Student: I'd like to understand what makes a nanobody suit one target, an SH3 domain-containing protein from Sordariales. The sequence may be just one domain of it.
Target: MKLTSTLTLALPLLTFATPLTLNTRDAGTAKTCSINSQAVVNCRAGPSRDYSIVRIAQPQQQLSIQCMLDGEPIDGEKAWGYIPSWDCWLSIRWTDLGCKRALPTCS
Starting nanobody: DVQLVESGGGLVQAGGSLRVSCAASGRTRSIPEMGWFRQAPGKEREFVAAIKIFLGITYYADSVKGRFTISRDSAKNTVYLQMNSLKPEDTAVYYCAAALRNSRSGDYSDSDFDYWGQGTQVTVSS

The two are predicted to dock like this:
């Protein structure tokens, strides 16, 4: 009479795999910015044209920019943004307007 | 282009401290990263420490971590290596190095650096 307890328990291991938190001074300040230029834009080892070109950004390319430092002015814009994935600096002159407003100073 | 001059080497007893300095001159505005290497007699030159100039991020070889500190004086284009708790195995010629490009991920070899100083001798006696 009534054998109704074969429990096939699939182990519901909800792996709470939190991503590895690589947080130095990002503090949720990294922003996706678009390149607003008709030509390619150089990303350099430092915040001026004296530094070696590390990577080249294409027009309309979206990049994650962490923070800004003042460097060589490009068309009157002193700010250069740091791109962590490329480890290089790109003039904020060539980014969308929202980018300029949203970024903290690198510390 | 870029000249590097080390100073501050010398003789020190085990457990002691020493600070070596590297003065950079010339086209220093093209240098995003500087570091220290060392070479003991009969051994290959090995990485000691590096600093990324703009973000101040530092890297150390495991053998010196916790004992050595790299730092920089931005006003003087000078990089320092403070060496504490010195051991006889720290005896070497210490070289300052400068790179035209940032090294990725902190895995350093001497081929990552473009300019080198003459070296300064550090001798740790027991």
How does this binder sit, before anything is changed?

Tutor: Number both chains sequentially, as shown, rather than by an antibody scheme. The binder uses its first two CDR loops most. In CDR1, the binder's Arg29 forms a salt bridge with the target's Asp50 and a backbone hydrogen bond to its Tyr51, while the binder's Pro32 rests against the target's Ala45 and Tyr51. In CDR2, the binder's Lys52 pairs with the target's Asp87. Beside it, the binder's Phe54 fills a greasy patch made by the target's Gly46, Pro47, Tyr51, Leu69 and Trp89, and the binder's Leu55 lies against Tyr82, Trp89 and Cys106. CDR3 adds little so far. Everything we discuss, structures and effects alike, is a plausible computed prediction that no experiment has checked.

Student: Then this design is our baseline. Round one is in CDR3: N102G with S103G. Both residues only graze the target, Asn102 at Ala45 and Asp87, Ser103 at Asp87. Does the pair make this a weaker binder?

Tutor: Not weaker; stronger, by prediction, so both glycines join the baseline. Gly103 now makes a backbone hydrogen bond to the target's Asp87, and Gly102 still only grazes its surroundings. The binder's Phe54 loses its contact with Leu69. A likely reason is that glycine, with no side chain, lets the loop's backbone come close to Asp87. The two swaps arrive together, so neither earns the credit alone.

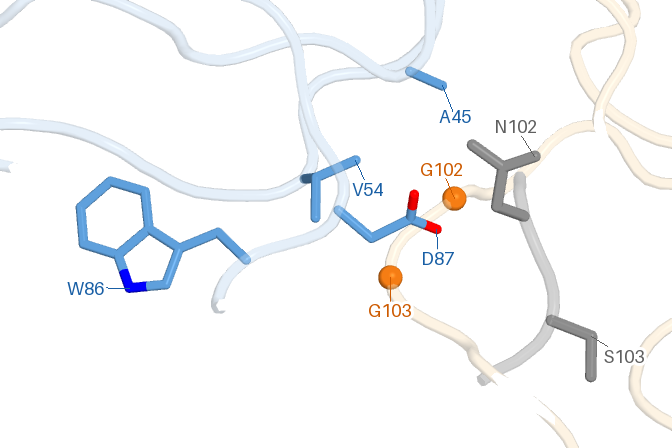
N102G and S103G near the target's Ala45, Val54, Trp86 and Asp87, with the old side chains gray, the new ones orange and the target's residues blue. The close-ups each come from a single predicted structure, whose polar contacts are dashed; the description keeps to bonds found in a majority of the models.

Student: Next is P32I in CDR1, where the proline rests against the target's Ala45 and Tyr51. Would you estimate that it improves, impairs or maintains binding?

Tutor: It likely impairs binding, and by a large margin in the predictions, so Pro32 stays. The contacts don't explain this: Ile32 still lies against both Ala45 and Tyr51. All we can say is that filling the same spot with another greasy side chain isn't enough here.

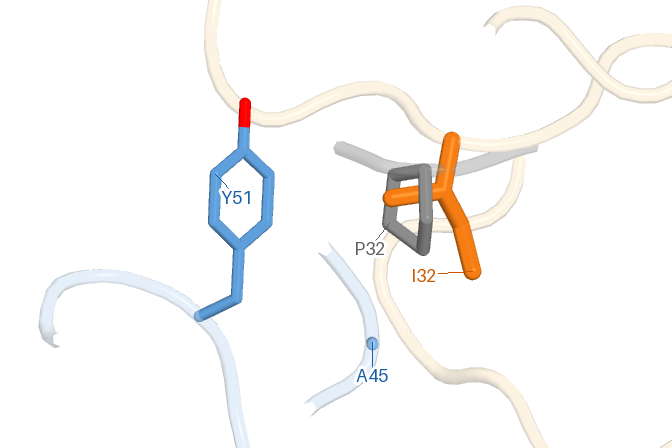
P32I beside the target's Ala45 and Tyr51.

Student: The next round has three swaps: I31S in CDR1, I57L in CDR2 and G102L in CDR3. In the baseline, Ile31 brushes Tyr51, Ile57 has no steady contact, and Gly102 grazes Ala45, Val54 and Asp87. What would you expect?

Tutor: Expect much weaker binding, likely, so the baseline is unchanged. The model can't settle on a way for this variant to sit on the target, which leaves no new contacts to compare. Leucine is far bulkier than glycine, so crowding at 102 is one possible cause, but three swaps at once can't be told apart.

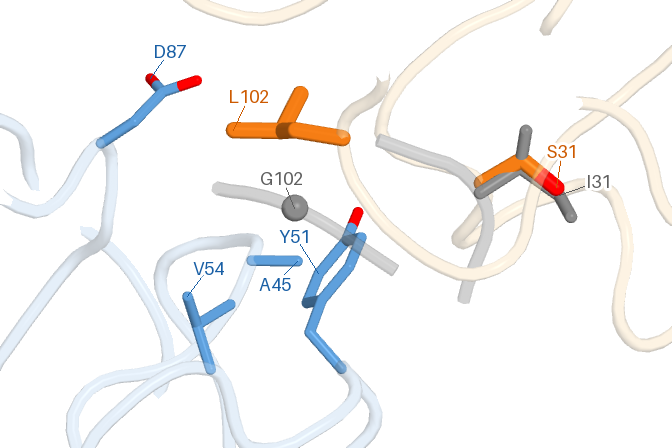
I31S and G102L, with the target's Ala45, Tyr51, Val54 and Asp87.

Student: Back to position 103, with G103H on its own. The glycine has that backbone hydrogen bond to Asp87. Is the histidine version a weaker binder?

Tutor: Yes, a weaker binder, according to the predictions, so Gly103 is kept. His103 only skims the target's Asp87, and the backbone hydrogen bond is gone. Its larger side chain probably keeps the backbone from coming as close as glycine's does.

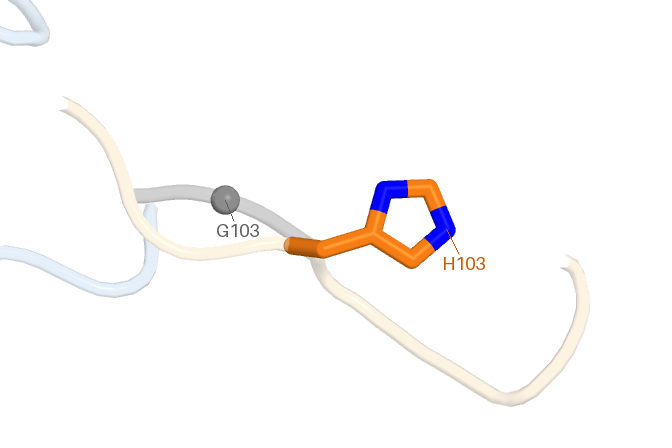
G103H, with the old binder laid onto the new pose and no target residue close enough to be drawn.

Student: Now F54Y, in the middle of CDR2. The phenylalanine currently touches the target's Gly46, Pro47, Tyr51 and Trp89. Does tyrosine improve, impair or maintain binding?

Tutor: It likely impairs it, so Phe54 stays in the baseline. Tyr54 gains a hydrogen bond to the target's Tyr51 and reaches Leu69, but it gives up Gly46 and Trp89. The binder's Ser30 also moves against Tyr51. Tyrosine's extra hydroxyl is polar, which may suit this greasy patch less well, and the new hydrogen bond doesn't seem to make up for it.

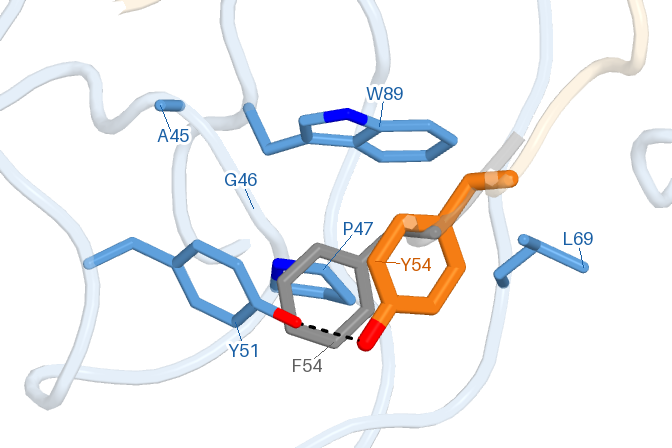
F54Y among the target's Ala45, Gly46, Pro47, Tyr51, Leu69 and Trp89.

Student: What would you expect from R104S plus Y108F, both in CDR3? Arg104 has a backbone hydrogen bond to the target's Asp87, and Tyr108 has no steady contact.

Tutor: Expect far weaker binding, probably, and no change to the baseline. Ser104 only grazes Asp87, without the hydrogen bond, while Phe108 touches the target no more than Tyr108 did. Losing arginine's positive charge next to an acidic residue may also cost something. Still, the round can't show how much each swap contributes.

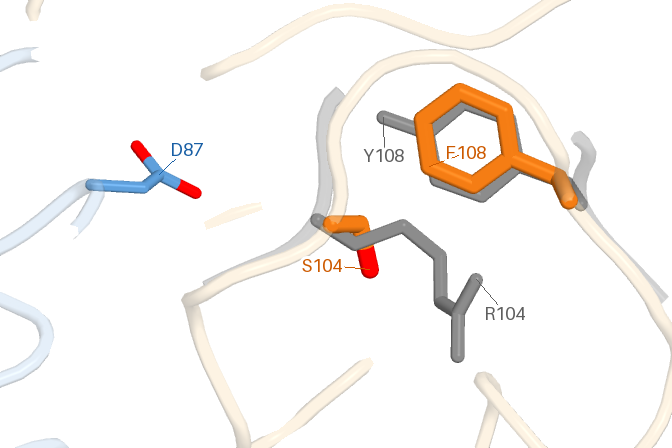
R104S and Y108F, with the target's Asp87.

Student: Here F54Y returns in company, with L55M and I57M, all in CDR2. Leu55 lies against Tyr82, Trp89 and Cys106, and Ile57 has no steady contact. Is this trio a weaker binder?

Tutor: Not weaker, just roughly equivalent in the predictions, so the baseline stays as it was. Tyr54 again bonds to the target's Tyr51 and loses Gly46, but this time it keeps Trp89. Met55 holds all of Leu55's contacts and adds Cys67, and Met57 lightly touches Thr24, Tyr82 and Asp87. Methionine's long, greasy side chains may offset the cost of the tyrosine, though we can't say which of them does so.

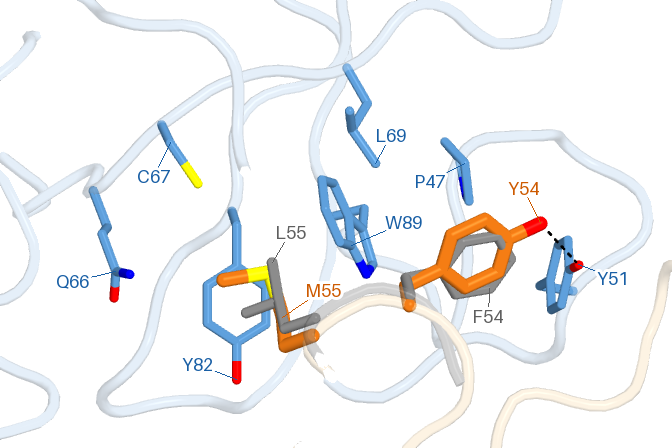
F54Y and L55M with the target's Pro47, Tyr51, Gln66, Cys67, Leu69, Tyr82 and Trp89.

Student: Another trio, one swap per loop: R29I, F54L and G103R. In the baseline, Arg29 has its backbone hydrogen bond to Tyr51. Improves, impairs or maintains?

Tutor: Likely impairs, and heavily, so none of the three is adopted. Ile29 leans on the target's Tyr51 but loses the hydrogen bond. Leu54 reaches only Pro47 and Trp89, having let go of Gly46 and Tyr51. Arg103 actually keeps the backbone bond to Asp87, so that bond alone doesn't rescue the design. Leucine is smaller than phenylalanine and has no aromatic ring, so it probably covers the patch less well, but the blame is shared among three swaps.

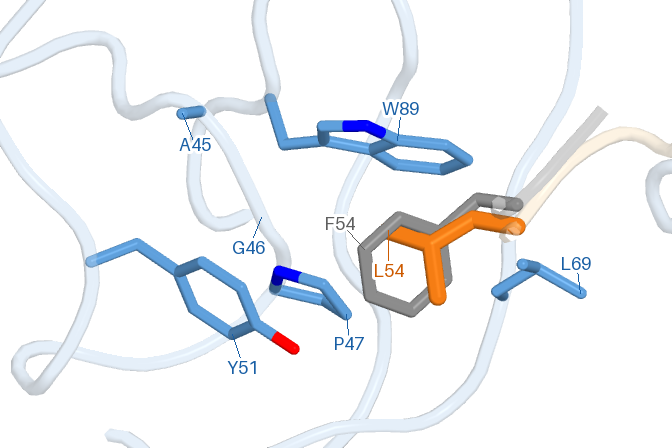
F54L among the target's Ala45, Gly46, Pro47, Tyr51, Leu69 and Trp89.

Student: Now a single swap in CDR3, S105F. The serine has no steady contact with the target. What would you expect?

Tutor: Expect stronger binding, probably, and Phe105 becomes part of the baseline. It settles against the target's Trp86 and Asp87, where serine reached nothing, and the binder's Phe54 touches Leu69 again. A large aromatic side chain beside a tryptophan is a natural match, and since this swap is alone, the predicted gain belongs to it.

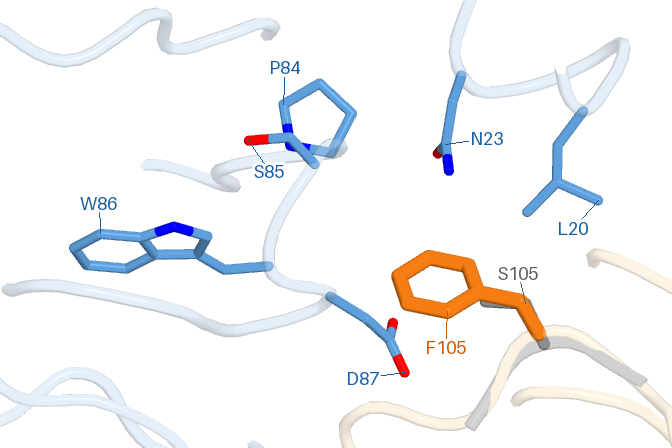
S105F near the target's Leu20, Asn23, Pro84, Ser85, Trp86 and Asp87, with the old binder laid onto the new pose.

Student: With Phe105 in place, the next round is S30R, P32G and R104K. Ser30 grazes Asp50 and Tyr51, Pro32 rests on Ala45 and Tyr51, and Arg104 now only grazes Asp87. Is the result a weaker binder?

Tutor: Yes, a much weaker one in the predictions, so the baseline holds. Arg30 and Lys104 touch the same target residues as lightly as their predecessors. Gly32, however, only skims Ala45 and Tyr51, and the binder's Phe105 loses Trp86. Glycine has no side chain to fill proline's place, which is a plausible part of the loss, but the three swaps aren't separated.

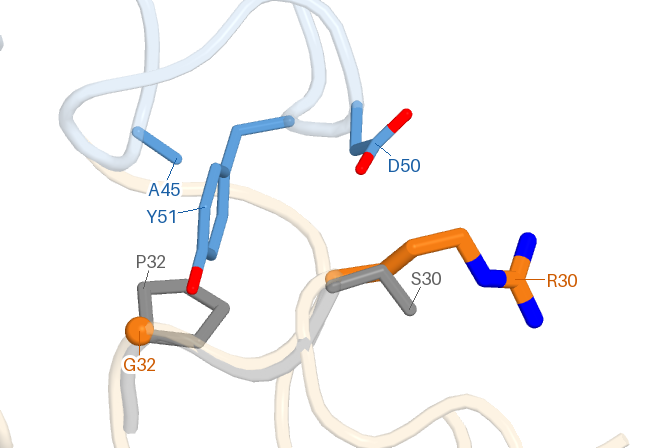
S30R and P32G near the target's Ala45, Asp50 and Tyr51.

Student: Two neighbours in CDR2 change next: F54D and L55V. Phe54 covers Gly46, Pro47, Tyr51, Leu69 and Trp89, and Leu55 covers Tyr82, Trp89 and Cys106. Would this improve, impair or maintain binding?

Tutor: Likely impair it, severely, so both original residues stay. The model finds no dependable placement for this variant, so there are no new contacts to read. A negatively charged aspartate is a poor fit for a greasy, aromatic patch, which probably matters, though valine's share is unknown.

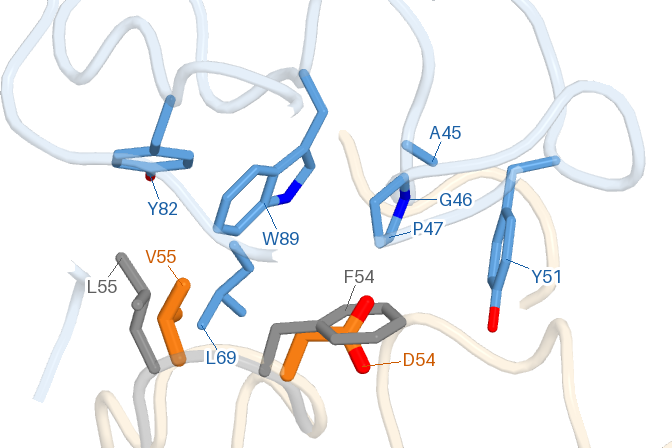
F54D and L55V, laid onto the earlier design's pose, with the target's Ala45, Gly46, Pro47, Tyr51, Leu69, Tyr82 and Trp89.

Student: S111D comes next, late in CDR3, where the serine has no steady contact. What would you expect?

Tutor: Expect roughly unchanged binding, by prediction, and Ser111 stays in the baseline. Asp111 has no steady contact with the target either. Even a new charge seems to matter little at a position that stays clear of the interface.

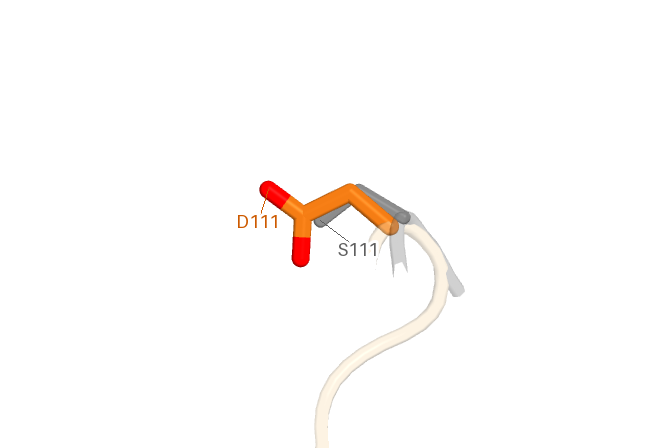
S111D, with no target residue close enough to be drawn.

Student: Next, S30I with I57T. Ser30 grazes Asp50 and Tyr51, and Ile57 grazes Tyr82. Does this pair make a weaker binder?

Tutor: Not weaker, just about equal in the predictions, so neither swap is carried forward. Ile30 lies more firmly against the target's Asp50, while Thr57 loses the light touch on Tyr82. A small gain and a small loss may cancel, but the pair can't prove it.

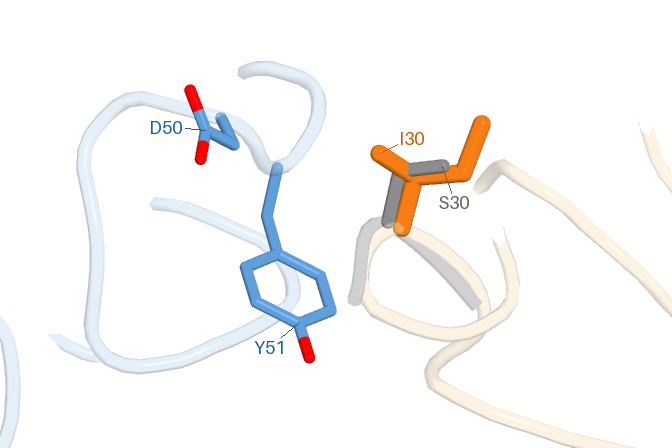
S30I beside the target's Asp50 and Tyr51.

Student: Position 103 again, now with G103S alone. Serine is much smaller than histidine. Improves, impairs or maintains?

Tutor: Likely impairs, and by a lot, so Gly103 remains. Ser103 only grazes the target's Val54 and Asp87, and the backbone hydrogen bond to Asp87 is lost. Other contacts go too: the binder's Pro32 leaves Tyr51, Leu100 loses its backbone hydrogen bond to Ser52, and Phe105 leaves Trp86. Even a small side chain seems to be too much here.

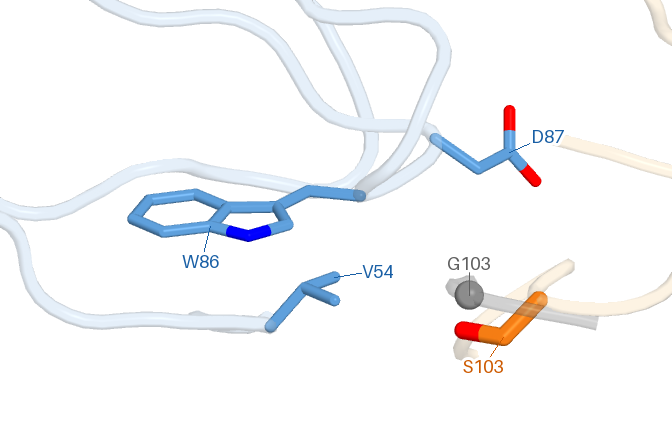
G103S near the target's Val54, Trp86 and Asp87.

Student: Three swaps in CDR1 now: R29N, S30I and E33L. Arg29 has its backbone hydrogen bond to Tyr51, Ser30 grazes Asp50 and Tyr51, and Glu33 has no steady contact. What would you expect?

Tutor: Expect stronger binding, probably, and all three enter the baseline. Asn29 keeps the backbone bond to the target's Tyr51 and adds a hydrogen bond to Asp50, while Ile30 rests against Asp50. Leu33, like Glu33, has no steady contact, so its role is unclear. Asparagine's polar side chain suits an acidic partner, a likely part of the gain, but the credit belongs to the trio.

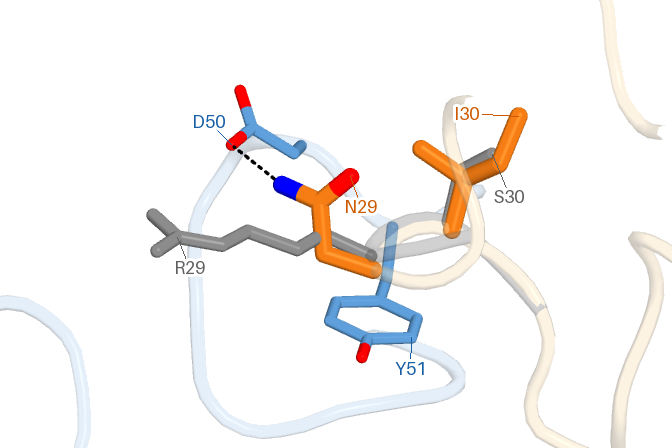
R29N and S30I beside the target's Asp50 and Tyr51.

Student: On that new baseline, the round is N29I with G102I. Asn29 has the two hydrogen bonds you just described, and Gly102 only grazes Ala45, Ser52, Val54 and Asp87. Is this a weaker binder?

Tutor: Yes, far weaker in the predictions, so Asn29 and Gly102 stay. Ile29 leans on the target's Asp50 and Tyr51 but has lost both hydrogen bonds, and Ile102 now presses on Ala45 and Asp87. Around them, the binder's Ile30 trades its Asp50 contact for a backbone bond to Tyr51, Pro32 leaves Ala45, and Phe105 leaves Trp86. Isoleucine's side chain can't hydrogen-bond to Asp50 as asparagine's does, a probable cost, though the bulk at 102 may matter as much.

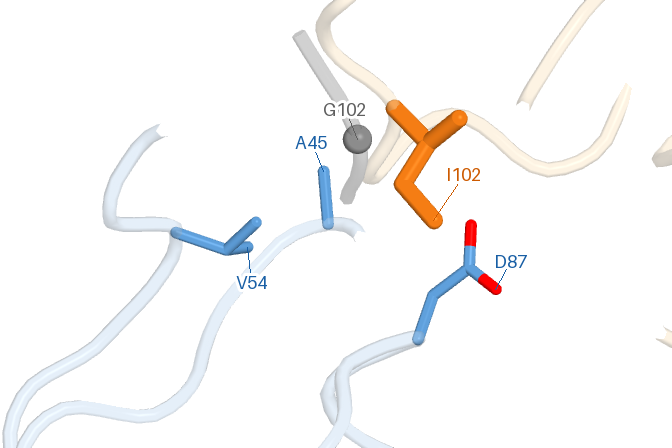
G102I near the target's Ala45, Val54 and Asp87.

Student: I57L was part of an earlier trio, and here it is alone. The isoleucine grazes Tyr82. Improves, impairs or maintains?

Tutor: Likely maintains, and the baseline keeps Ile57. Leu57 grazes the target's Tyr82 just as lightly, though the binder's Phe105 loses its contact with Trp86. The two side chains are alike in size and greasiness, so little change makes sense. It also suggests that I57L was not the main problem in that earlier trio.

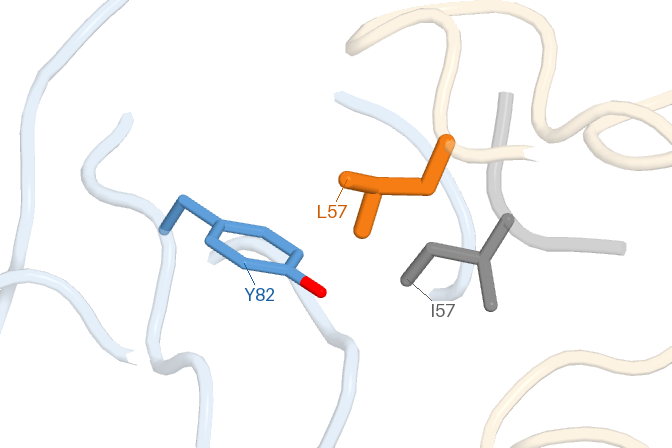
I57L beside the target's Tyr82.

Student: What would you expect from L100V in CDR3? Leu100 makes a backbone hydrogen bond to the target's Ser52.

Tutor: Expect roughly unchanged binding, by prediction, so Leu100 stays. Val100 makes the same bond to Ser52. Because the backbone makes it, trading one greasy side chain for a slightly smaller one probably matters little.

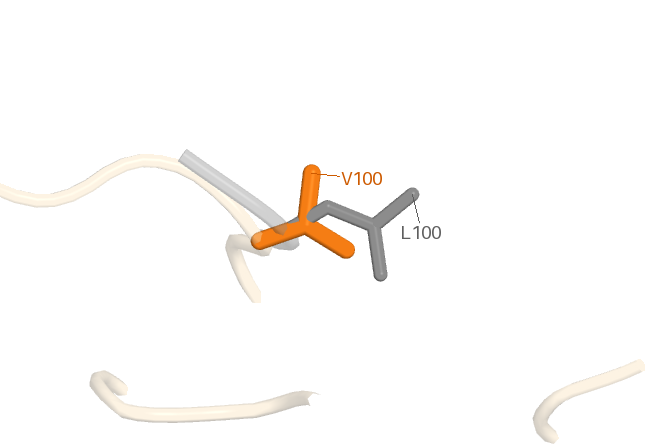
L100V, with no target residue close enough to be drawn.

Student: And a round with N29R, G102Y and F105S? It touches Asn29's two hydrogen bonds, the lightly placed Gly102, and Phe105 against Trp86 and Asp87. Is this a weaker binder?

Tutor: Yes, a far weaker one in the predictions, so the baseline stands. Arg29's side chain bonds to the backbone of the target's Asp50, but the backbone bond to Tyr51 is gone. Tyr102 bonds to the backbone of Ala45 and lies against Ala45 and Asp87. Ser105 merely grazes Asn23 and Asp87. Meanwhile, the binder's Ile30 leaves Asp50 for a backbone bond to Tyr51, Pro32 leaves Ala45, and Leu100 loses Ser52. Small, polar serine can't replace the aromatic contact with Trp86, a likely part of the loss, but all three swaps are in play.

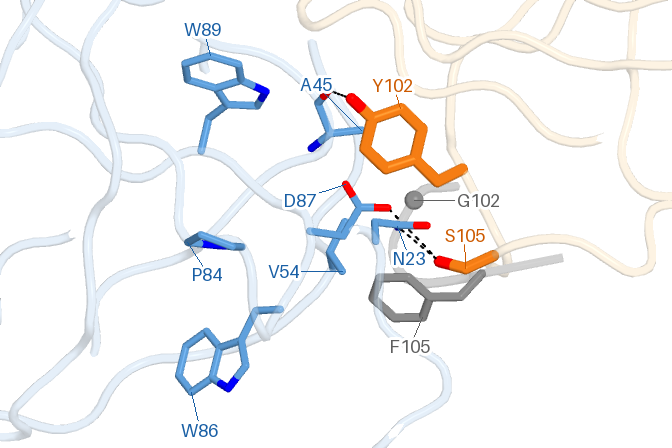
G102Y and F105S near the target's Asn23, Ala45, Val54, Pro84, Trp86, Asp87 and Trp89.

Student: So which design comes out on top overall?

Tutor: The one that gained R29N, S30I and E33L, on top of N102G, S103G and S105F. It is predicted to bind far better than the starting design.
Best design: DVQLVESGGGLVQAGGSLRVSCAASGRTNIIPLMGWFRQAPGKEREFVAAIKIFLGITYYADSVKGRFTISRDSAKNTVYLQMNSLKPEDTAVYYCAAALRGGRFGDYSDSDFDYWGQGTQVTVSS

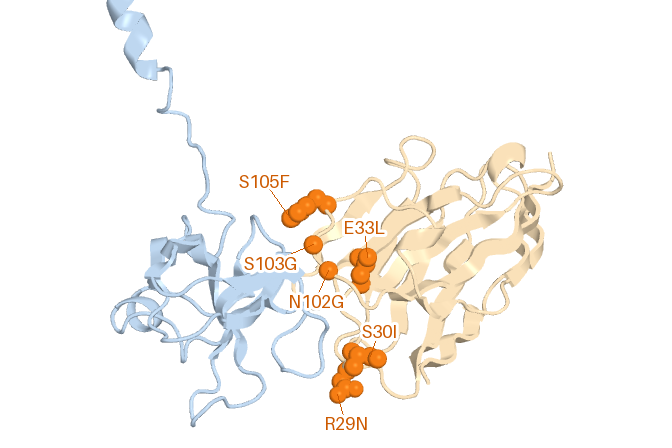
The whole final complex, with the target pale blue, the binder pale orange, and the side chains that differ from the start shown as orange spheres.

Student: What does this target want from a binder, then?

Tutor: The predictions favor a large aromatic side chain at the binder's 54, against Gly46, Pro47, Tyr51, Leu69 and Trp89. Phenylalanine does best there; tyrosine alone costs something, and leucine and aspartate appear only in variants that do far worse. Next to it, a greasy residue suits 55: leucine works, and methionine is tolerated in company. Lys52, never varied, pairs with the acidic Asp87.

In CDR3, keep glycine at 103, since histidine and serine each hurt on their own. Glycine also looks best at 102, where leucine, isoleucine and tyrosine all sit in much weaker variants, though never alone. Phenylalanine at 105 is well supported, facing Trp86. Arginine at 104 seems worth keeping, but its replacements were never tested singly.

In CDR1, proline at 32 is favored, even if the contacts don't fully say why. Asparagine at 29 and isoleucine at 30 suit Asp50, though their gain came jointly with Leu33, which has no steady contact.

Positions 57, 100 and 111 look forgiving of the single swaps tried. What the predictions advise against is a charge in the greasy patch at 54, any side chain at 103, and judging a swap by its count of new contacts: several variants gained some and still came out much weaker.